Researcher: The target is the RNA polymerase sigma factor 70 region 4 type 2 domain-containing protein from Tessaracoccus, possibly just one domain of it: MFELNATKVRAYAIRRVGHDSADDIVSEVFATAWRRRHDVPEPALAWLLRTAHHAVAHERRSLARRLGVRDAVAGNLTDTSSPGADASGRALAESVLSQLAPTDAEILRLTAWEQLTPSEIAVVLDLSDSAARTRLMRARQRAKRLLDEPPAPSRAAAVPQLQGEPS

The starting design is a 72-residue minibinder: MKVFRSLFEELSESSKRNVRERLEEAREKNGGYPSPEYIEILREVLPDLQLLLDIVSDEEVEEFFELFRRYD

Computed backbone of the complex, before any changes:
């Protein structure tokens, strides 16, 4: 039963932290599942991906501290040396995702790459079913607008970042 | 749809033909209209586009498929 889920957890980790970190994420997820085996539901995938989601977030924070900067592209750190249109498509997808709130970007990733239902996404991200459905719908709408029109400045965009961040 | 037209034009000739051939095989199997199988074909051949294809409407996905079907 874990063999198919291990493949899916690995793919999830590779897409978010790259090949080098993915094995550690998988090992942590299944160690946690073994320790908490009485709490793991059937089917287990959404629970395992929730565990992976937390492990990935921890890994990204650890990397950011070691580098001393925030890694803005941590969501796709794998090598992508493919030339041509495939690279343009990836760059466009990353541009769209970077303009969304992190949770909304993750909802879109979980839908497109992991092919999760809204109920499964709710488990992974600790949302209610209704919140996951609503946010998915709105995330798609916003992403669609970003695809159809470049993020051109409106009056809000012309002003908001001129002021320094107060602390 | 303008974005997908630009992406289509940037694809190599061999990639365009590969996608077209895979879509034609699926069309013959399914009787000639888009299906979830068409989306899976694009996931396999153009994995970098699958997130974008999930965002757009079914009508826009069909229009994108038509670019490949018309390609010779």
């Amino acid at each position: 039963m874990f063999e198919l889920n291990a493949t899916k957890v690995r793919a999830y980790a590779i897409r978010r932290v790259g090949h080098d970190s993915a094995d550690d994420i998988v090992s942590e997820v299944f160690a946690t599942a073994w320790r908490r085996r009485h709490d793991v539901p059937e089917p287990a995938l959404a629970w395992l991906l929730r565990t992976a989601h937390h492990a990935v977030a921890h890994e990204r924070r650890s990397l950011a501290r070691r580098l001393g900067v925030r890694d803005a592209v941590a969501g796709n750190l794998t090598d992508t040396s493919s030339p041509g249109a495939d690279a343009s498509g990836r760059a466009l997808a990353e541009s769209v995702l970077s303009q969304l709130a992190p949770t909304d970007a993750e909802i879109l990733r979980l839908t497109a790459w992991e092919q999760l239902t809204p109920s499964e996404i709710a488990v992974v991200l600790d949302l209610s079913d209704s919140a996951a459905r609503t946010r998915l719908m709105r995330a798609r709408q916003r992403a669609k607008r970003l695809l159809d029109e470049p993020p051109a400045p409106s009056r809000a965009a012309a002003v908001p970042q001129l002021q320094g961040e107060p602390s | 749809m303008k974005v997908f037209r630009s992406l289509f034009e940037e694809l190599s000739e061999s990639s365009k033909r590969n996608v077209r051939e895979r879509l034609e095989e699926a069309r013959e199997k399914n009787g000639g209209y888009p299906s979830p199988e068409y989306i899976e074909i694009l996931r396999e051949v153009l994995p970098d586009l699958q997130l974008l294809l999930d965002i757009v409407s079914d009508e826009e996905v069909e229009e994108f498929f038509e670019l490949f079907r018309r390609y010779d």

Where does it sit?

Modeller: All structures and binding outcomes here are computed, not measured. Residues numbered above 72 are the target's. Binder helix 4 lays Leu51, Leu52 and Ile55 against a largely nonpolar surface that includes Leu92, Ala93, Leu97, Ala112, Trp113 and Leu147. Around it, binder Asp48, Asp54 and Glu60 form salt bridges with Arg90, Arg140 and Lys144, respectively, while helix 1 meets Ser88 and Leu92. Each variant is compared with the baseline, the best design so far.

Researcher: If p.Val3Met + p.Glu10Asp were the only difference from the starting design, would binding remain the same?

Modeller: Yes, it is predicted to stay about the same. Met3 keeps valine's contact with target Leu92 and also reaches Leu147. The shorter Asp10 still hydrogen-bonds to Ser88 and now rests against it. These additions bring no clear benefit, so the baseline stands.

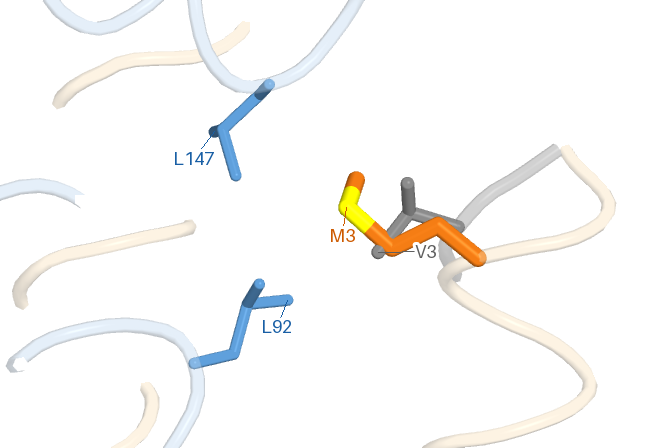
Binder p.Val3Met near Leu92 and Leu147, with the old side chain gray, the new one orange and target residues blue. Only one of the repeated predictions is pictured each time, with dashes for its possible hydrogen bonds; some don't hold up in repeat predictions, and the text doesn't count them.

Researcher: Would p.Asp48Met likely compromise the binder's hold?

Modeller: Yes, the predicted hold weakens, and the binder has no reliable placement. Asp48, in helix 4, pairs with target Arg90 but lies near the like-charged Asp86. Methionine removes both charge interactions, and its longer side chain may be hard to accommodate.

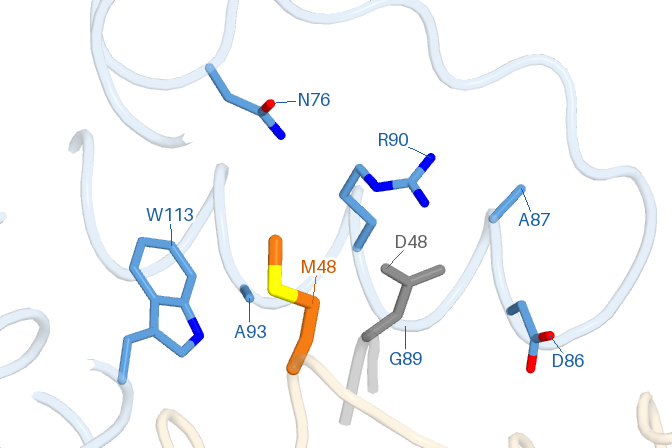
Binder p.Asp48Met, overlaid on the earlier pose, near target Asp86, Arg90 and Trp113.

Researcher: What is the expected binding outcome of p.Val56Ile?

Modeller: Probably unchanged binding. Val56, in a loop, only grazes target Lys144 and Leu147, and the slightly larger isoleucine does no more.

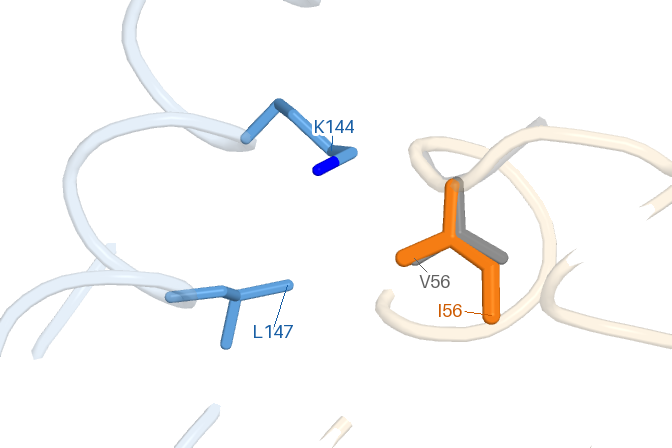
Binder p.Val56Ile beside target Lys144 and Leu147.

Researcher: With p.Asp54Glu alone, would binding remain the same?

Modeller: Yes, roughly, in the prediction. The longer acid in helix 4 preserves the contact with target Ala112 and the Arg140 salt bridge. It adds packing on Thr111 and a backbone hydrogen bond to Arg140, without evident gain.

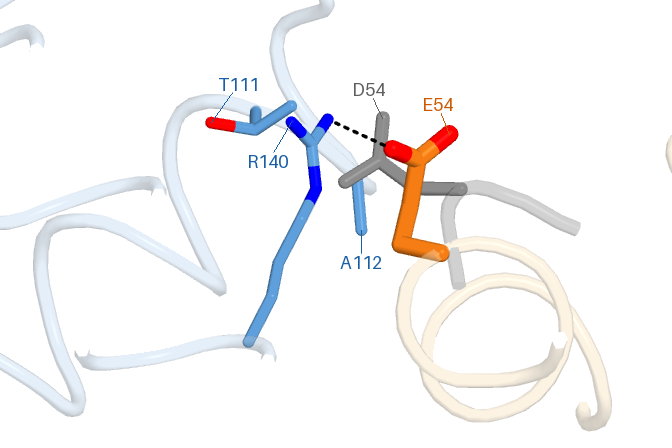
Binder p.Asp54Glu with target Thr111, Ala112 and Arg140.

Researcher: Would p.Asp48Arg + p.Gln50Trp loosen the hold?

Modeller: Yes, severely: predicted binding falls sharply and the pose becomes uncertain. Arginine puts a positive charge where aspartate pairs with target Arg90, and tryptophan adds bulk where Gln50 leans on Trp113. Repulsion or crowding could be responsible, but the two mutations cannot be separated.

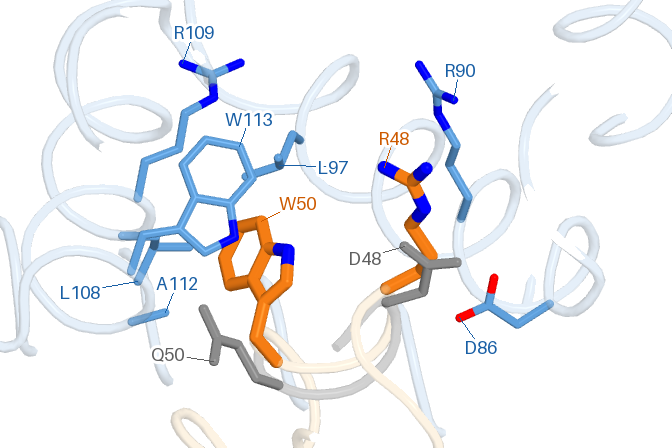
Binder p.Asp48Arg + p.Gln50Trp amid target residues including Asp86, Arg90 and Trp113.

Researcher: What is expected from p.Glu10Asp + p.Ser12Pro?

Modeller: Probably improved binding, and this becomes the baseline. Asp10 again hydrogen-bonds to and packs against target Ser88. Pro12 brushes Ala85, whereas serine has no stable contact. Binder Leu46 gains Asp86, Val56 settles against Lys144, Gln50 shifts from Trp113 to Ala112, and Asp54 loses its salt bridge. Proline may stiffen its loop helpfully, but neither mutation appears alone, so the credit belongs to the pair.

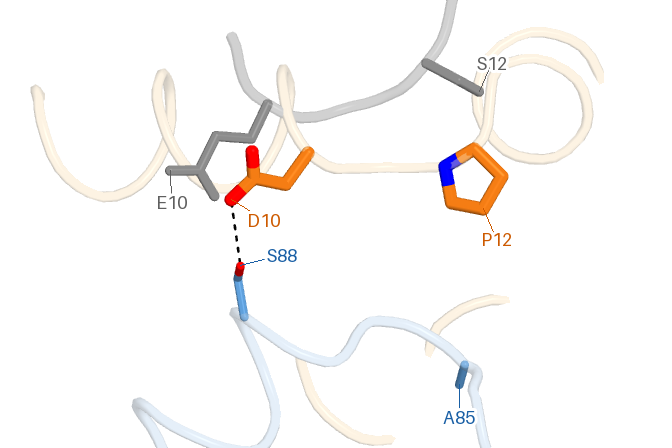
Binder p.Glu10Asp + p.Ser12Pro with target Ala85 and Ser88.

Researcher: If p.Asp48Gly were the only difference from this baseline, would binding remain the same?

Modeller: Yes, the modelled binding is similar, so Asp48 stays. Glycine gives up side-chain packing on target Asp86 and Arg90, but escapes the like charge and hydrogen-bonds to Asp86 through its backbone. Binder Leu51 also gains Ala93. The gains and losses may cancel.

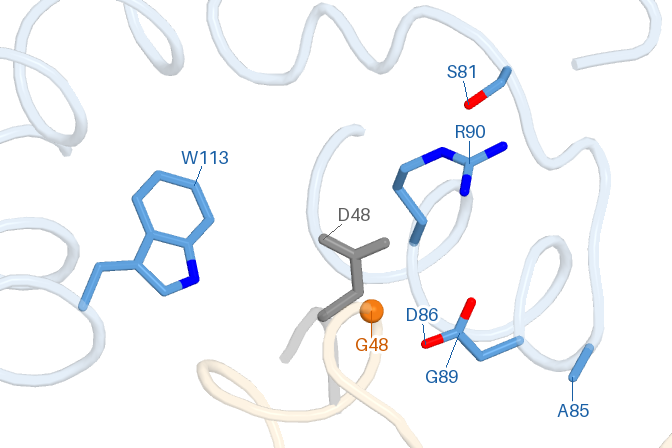
Binder p.Asp48Gly near target Ala85, Asp86 and Arg90.

Researcher: Would p.Leu11Asn + p.Glu60Asp compromise the hold?

Modeller: Yes, a large loss is predicted, with no dependable pose. Leu11, in a loop, rests on target Asp86, and asparagine makes that position polar. In helix 5, aspartate keeps the charge of Glu60 but may fall short of Lys144. Either change could be at fault.

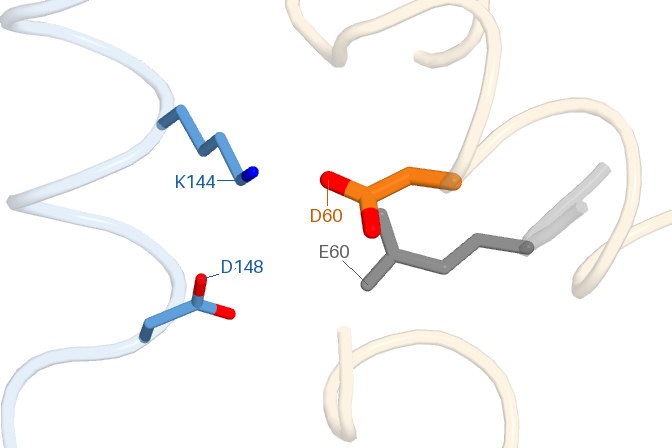
Binder p.Glu60Asp with target Lys144 and Asp148.

Researcher: What is the expected outcome of p.Leu7Val + p.Pro47Gly?

Modeller: Probably much diminished binding, with the docking left unresolved. Leu7 packs against target Ser88, and valine has less reach. Pro47 makes a backbone hydrogen bond to Trp113, and glycine could loosen the start of helix 4. Their individual effects are unknown.

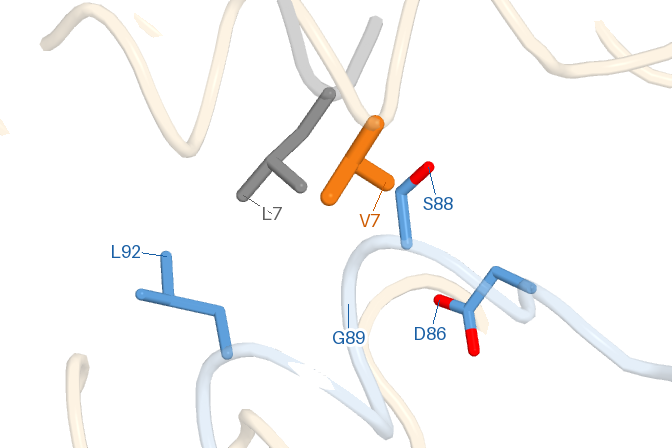
Binder p.Leu7Val, overlaid on the earlier pose, near target Ser88, Gly89 and Leu92.

Researcher: With only p.Leu51Ile, would binding remain the same?

Modeller: No, it is predicted to increase, and Ile51 joins the baseline. It retains target Leu97, Arg109, Ala112 and Trp113, and trades Leu108 for Ala93. Binder Gln50 returns from Ala112 to Trp113 and Asp54 recovers its Arg140 salt bridge, though Val56 eases off Lys144. The side chain is equally large and nonpolar, so branching nearer the backbone presumably fits this pocket better.

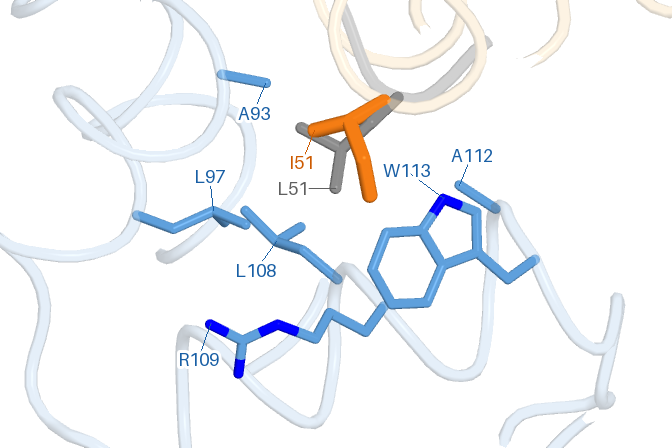
Binder p.Leu51Ile among target Ala93, Leu97, Leu108, Arg109, Ala112 and Trp113.

Researcher: Would p.Asp54Ala weaken the hold?

Modeller: Unlikely; the predicted hold stays about the same, and Asp54 remains. Alanine loses the salt bridge to target Arg140, but still touches Ala112 and makes a backbone hydrogen bond to Arg140. With glutamate also tolerated, neither length nor charge seems decisive here.

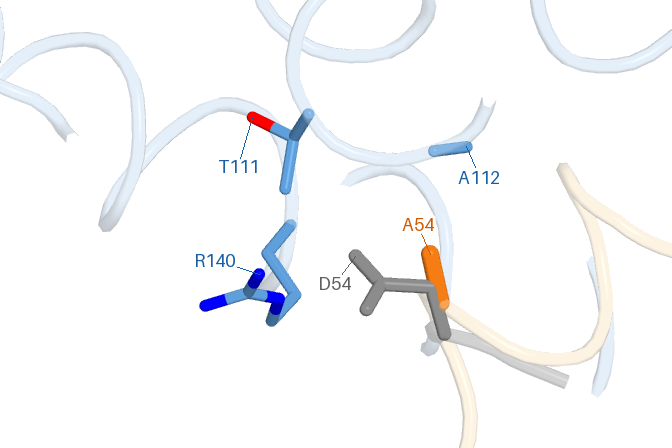
Binder p.Asp54Ala with target Thr111, Ala112 and Arg140.

Researcher: What is the expected binding outcome of p.Leu52Asp?

Modeller: Probably far weaker binding, and no trustworthy pose emerges. Leu52 nestles against target Gly89, Leu92, Ala93 and Leu147. Aspartate would have to shed water there with no compensating charge, a likely reason for the loss.

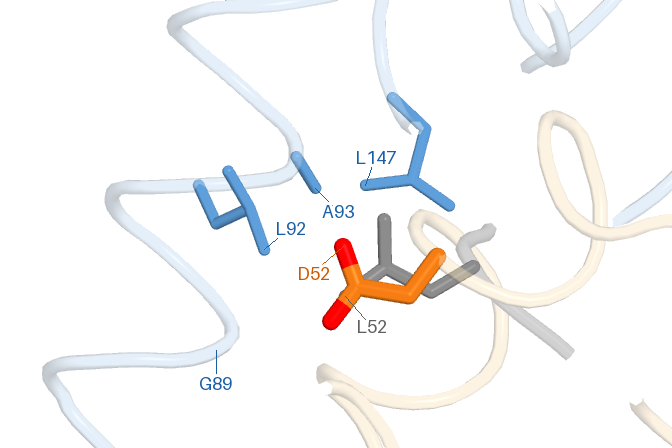
Binder p.Leu52Asp, overlaid on the earlier pose, with target Gly89, Leu92, Ala93 and Leu147.

Researcher: Would binding remain the same with p.Arg43Ala + p.Glu60Leu?

Modeller: No, the computed binding drops steeply, and the binder's position is unclear. Arg43, in helix 3, hydrogen-bonds to the backbone of target Ala112, while Glu60 pairs with Lys144 despite nearby Asp148. Neither replacement side chain can make those bonds. Both variants that alter Glu60 fare badly, but each carries another mutation, so its importance is only suggested.

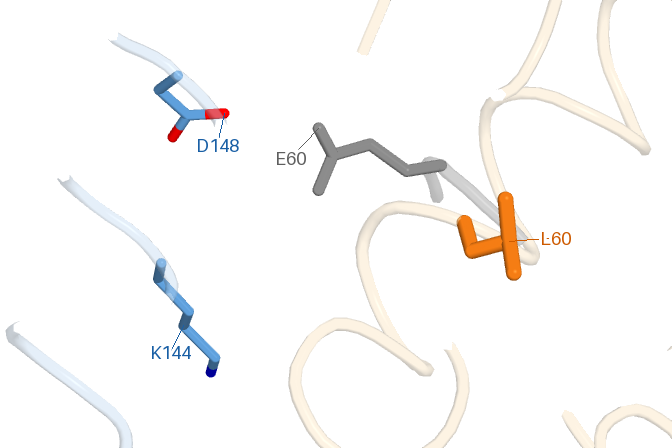
Binder p.Glu60Leu with target Lys144 and Asp148.

Researcher: Would p.Asp48Gly, now alongside Ile51, compromise the hold?

Modeller: Unlikely; the hold is predicted to tighten, and Gly48 enters the baseline. It exchanges packing and a salt bridge with target Arg90 for the backbone hydrogen bond to Asp86, and binder Leu7 gains Gly89. Given the methionine result, a small residue may let the backbone approach more easily. The same mutation is neutral alongside Leu51, so its benefit appears to depend on context.

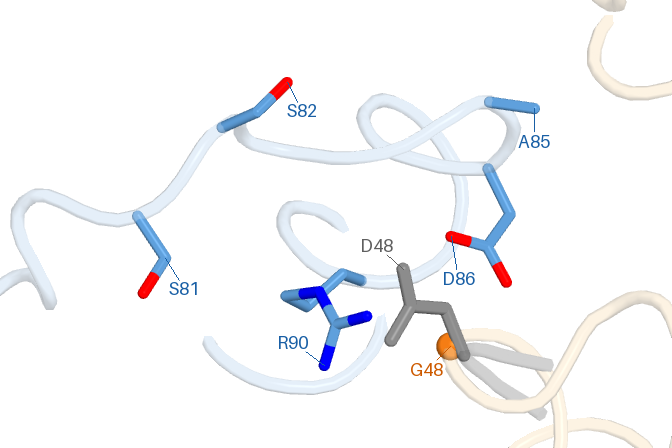
Binder p.Asp48Gly near target Ser82, Ala85, Asp86 and Arg90.

Researcher: What is expected from p.Lys2Ser + p.Arg20Lys?

Modeller: Probably improved binding, so both are carried forward. Position 2 lies near the binder's N-terminus and position 20 in helix 2. Neither touches the target consistently, before or after, so the contacts do not explain the gain.

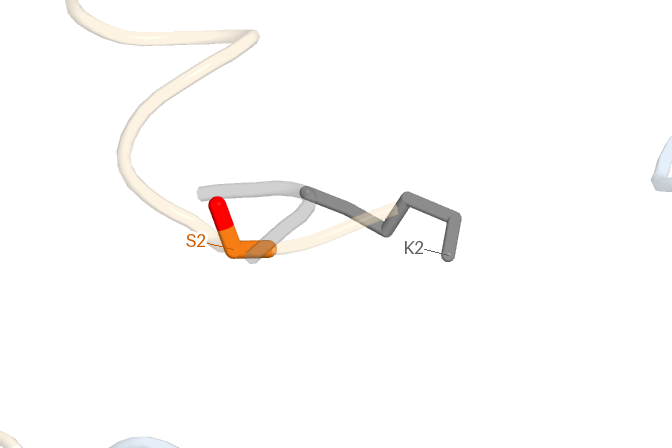
Binder p.Lys2Ser, with no target residue close enough to draw.

Researcher: If p.Ser15Thr + p.Gln50Ala were the only difference, would binding remain the same?

Modeller: No, it is predicted to decrease. Thr15, in helix 2, meets target Ala85 more fully than serine does, but Ala50 only skims Ala112 and Trp113, where glutamine packs on Trp113. Binder Phe4 gains Leu147, Ile39 gains Gln115, and Arg43 moves its hydrogen bond from the Ala112 backbone to that of Trp113. Meanwhile Leu49 loses Gly89 and Ile51 loses Ala112. Looser helix 4 packing may outweigh the gains, though neither mutation is isolated.

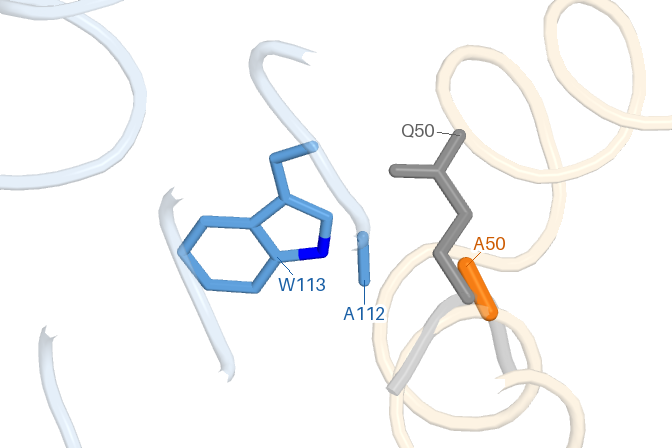
Binder p.Gln50Ala with target Ala112 and Trp113.

Researcher: Would p.Leu52His compromise the hold?

Modeller: Yes, greatly, according to the prediction. Histidine still meets target Gly89, Ala93 and Leu147 but misses Leu92. Binder Leu7 also loses Gly89, and Ile51 loses Arg109. As with aspartate, a polar side chain seems ill suited to this nonpolar patch.

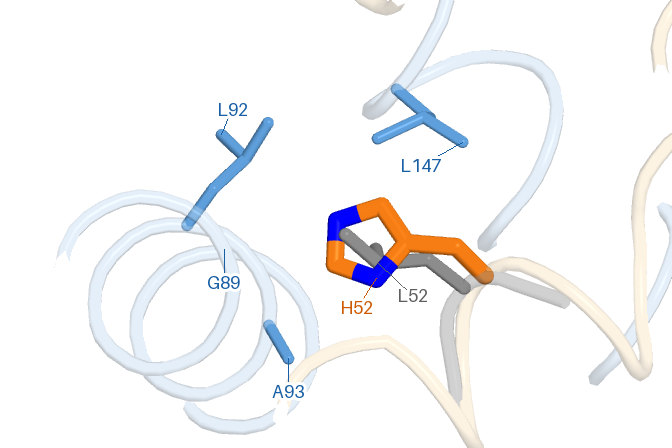
Binder p.Leu52His with target Gly89, Leu92, Ala93 and Leu147.

Researcher: What is the expected binding outcome of p.Glu40Leu?

Modeller: Probably unchanged binding, so Glu40 stays. It makes only glancing contact with target Gln115 from helix 3, and leucine makes no lasting contact, so little seems to be at stake.

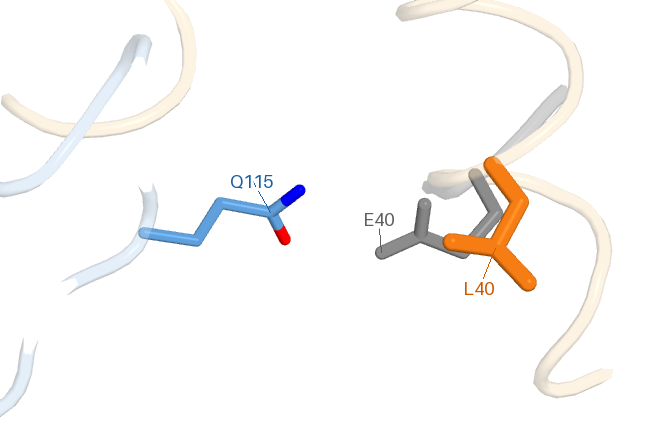
Binder p.Glu40Leu near target Gln115.

Researcher: With p.Asp72Pro alone, would binding remain the same?

Modeller: Yes, predicted binding hardly moves, and the baseline stands. This is the binder's C-terminal residue, and neither side chain engages the target steadily.

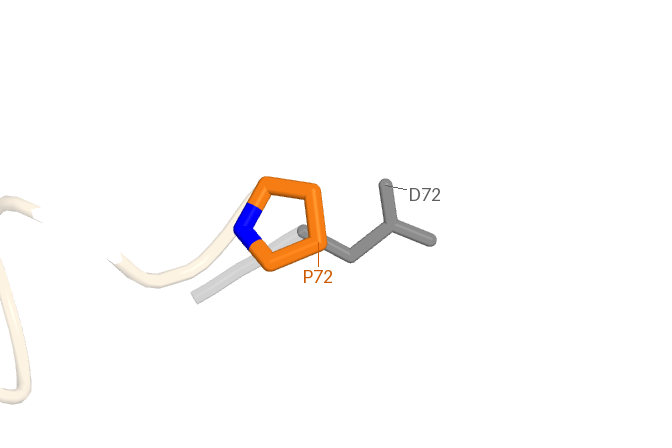
Binder p.Asp72Pro, with no target residue close enough to draw.

Researcher: Which design is best overall?

Modeller: The one carrying p.Lys2Ser + p.Glu10Asp + p.Ser12Pro + p.Arg20Lys + p.Asp48Gly + p.Leu51Ile. It is predicted to bind far better than the start, with a confidently modelled interface. Its sequence is: MSVFRSLFEDLPESSKRNVKERLEEAREKNGGYPSPEYIEILREVLPGLQILLDIVSDEEVEEFFELFRRYD

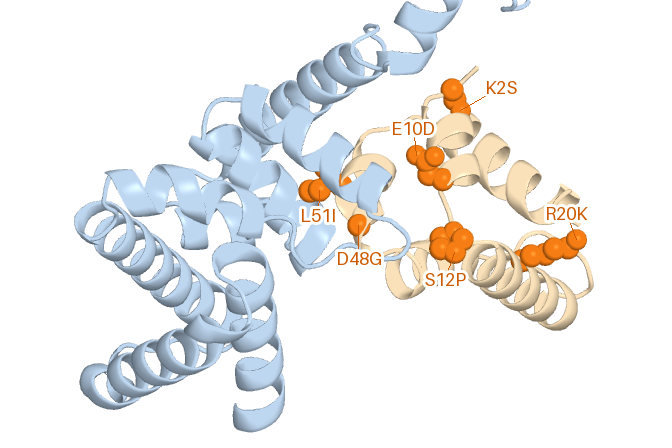
The final complex, with the target pale blue, the binder pale orange and side chains that differ from the start as orange spheres.

Researcher: What does this target want from a binder?

Modeller: The predictions favor a nonpolar face on helix 4: isoleucine at 51 against target Leu97, Ala112 and Trp113, leucine at 52 against Leu92, Ala93 and Leu147, and the unvaried Ile55 alongside. At 48 they favor glycine, at least with Ile51, its backbone bonding to Asp86. They also favor Asp10 and Pro12 together, by target Ser88 and Ala85, and, for unclear reasons, Ser2 with Lys20.

Binder Leu7, Leu11, Arg43, Pro47, Gln50 and Glu60 are prudent to keep, although the evidence comes only from paired mutations. Position 54 tolerates an acid or alanine, and the changes at 40, 56 and 72 matter little. The predictions argue against charged or polar side chains at 52 and long ones at 48, and suggest that extra contacts at the rim do not by themselves strengthen binding.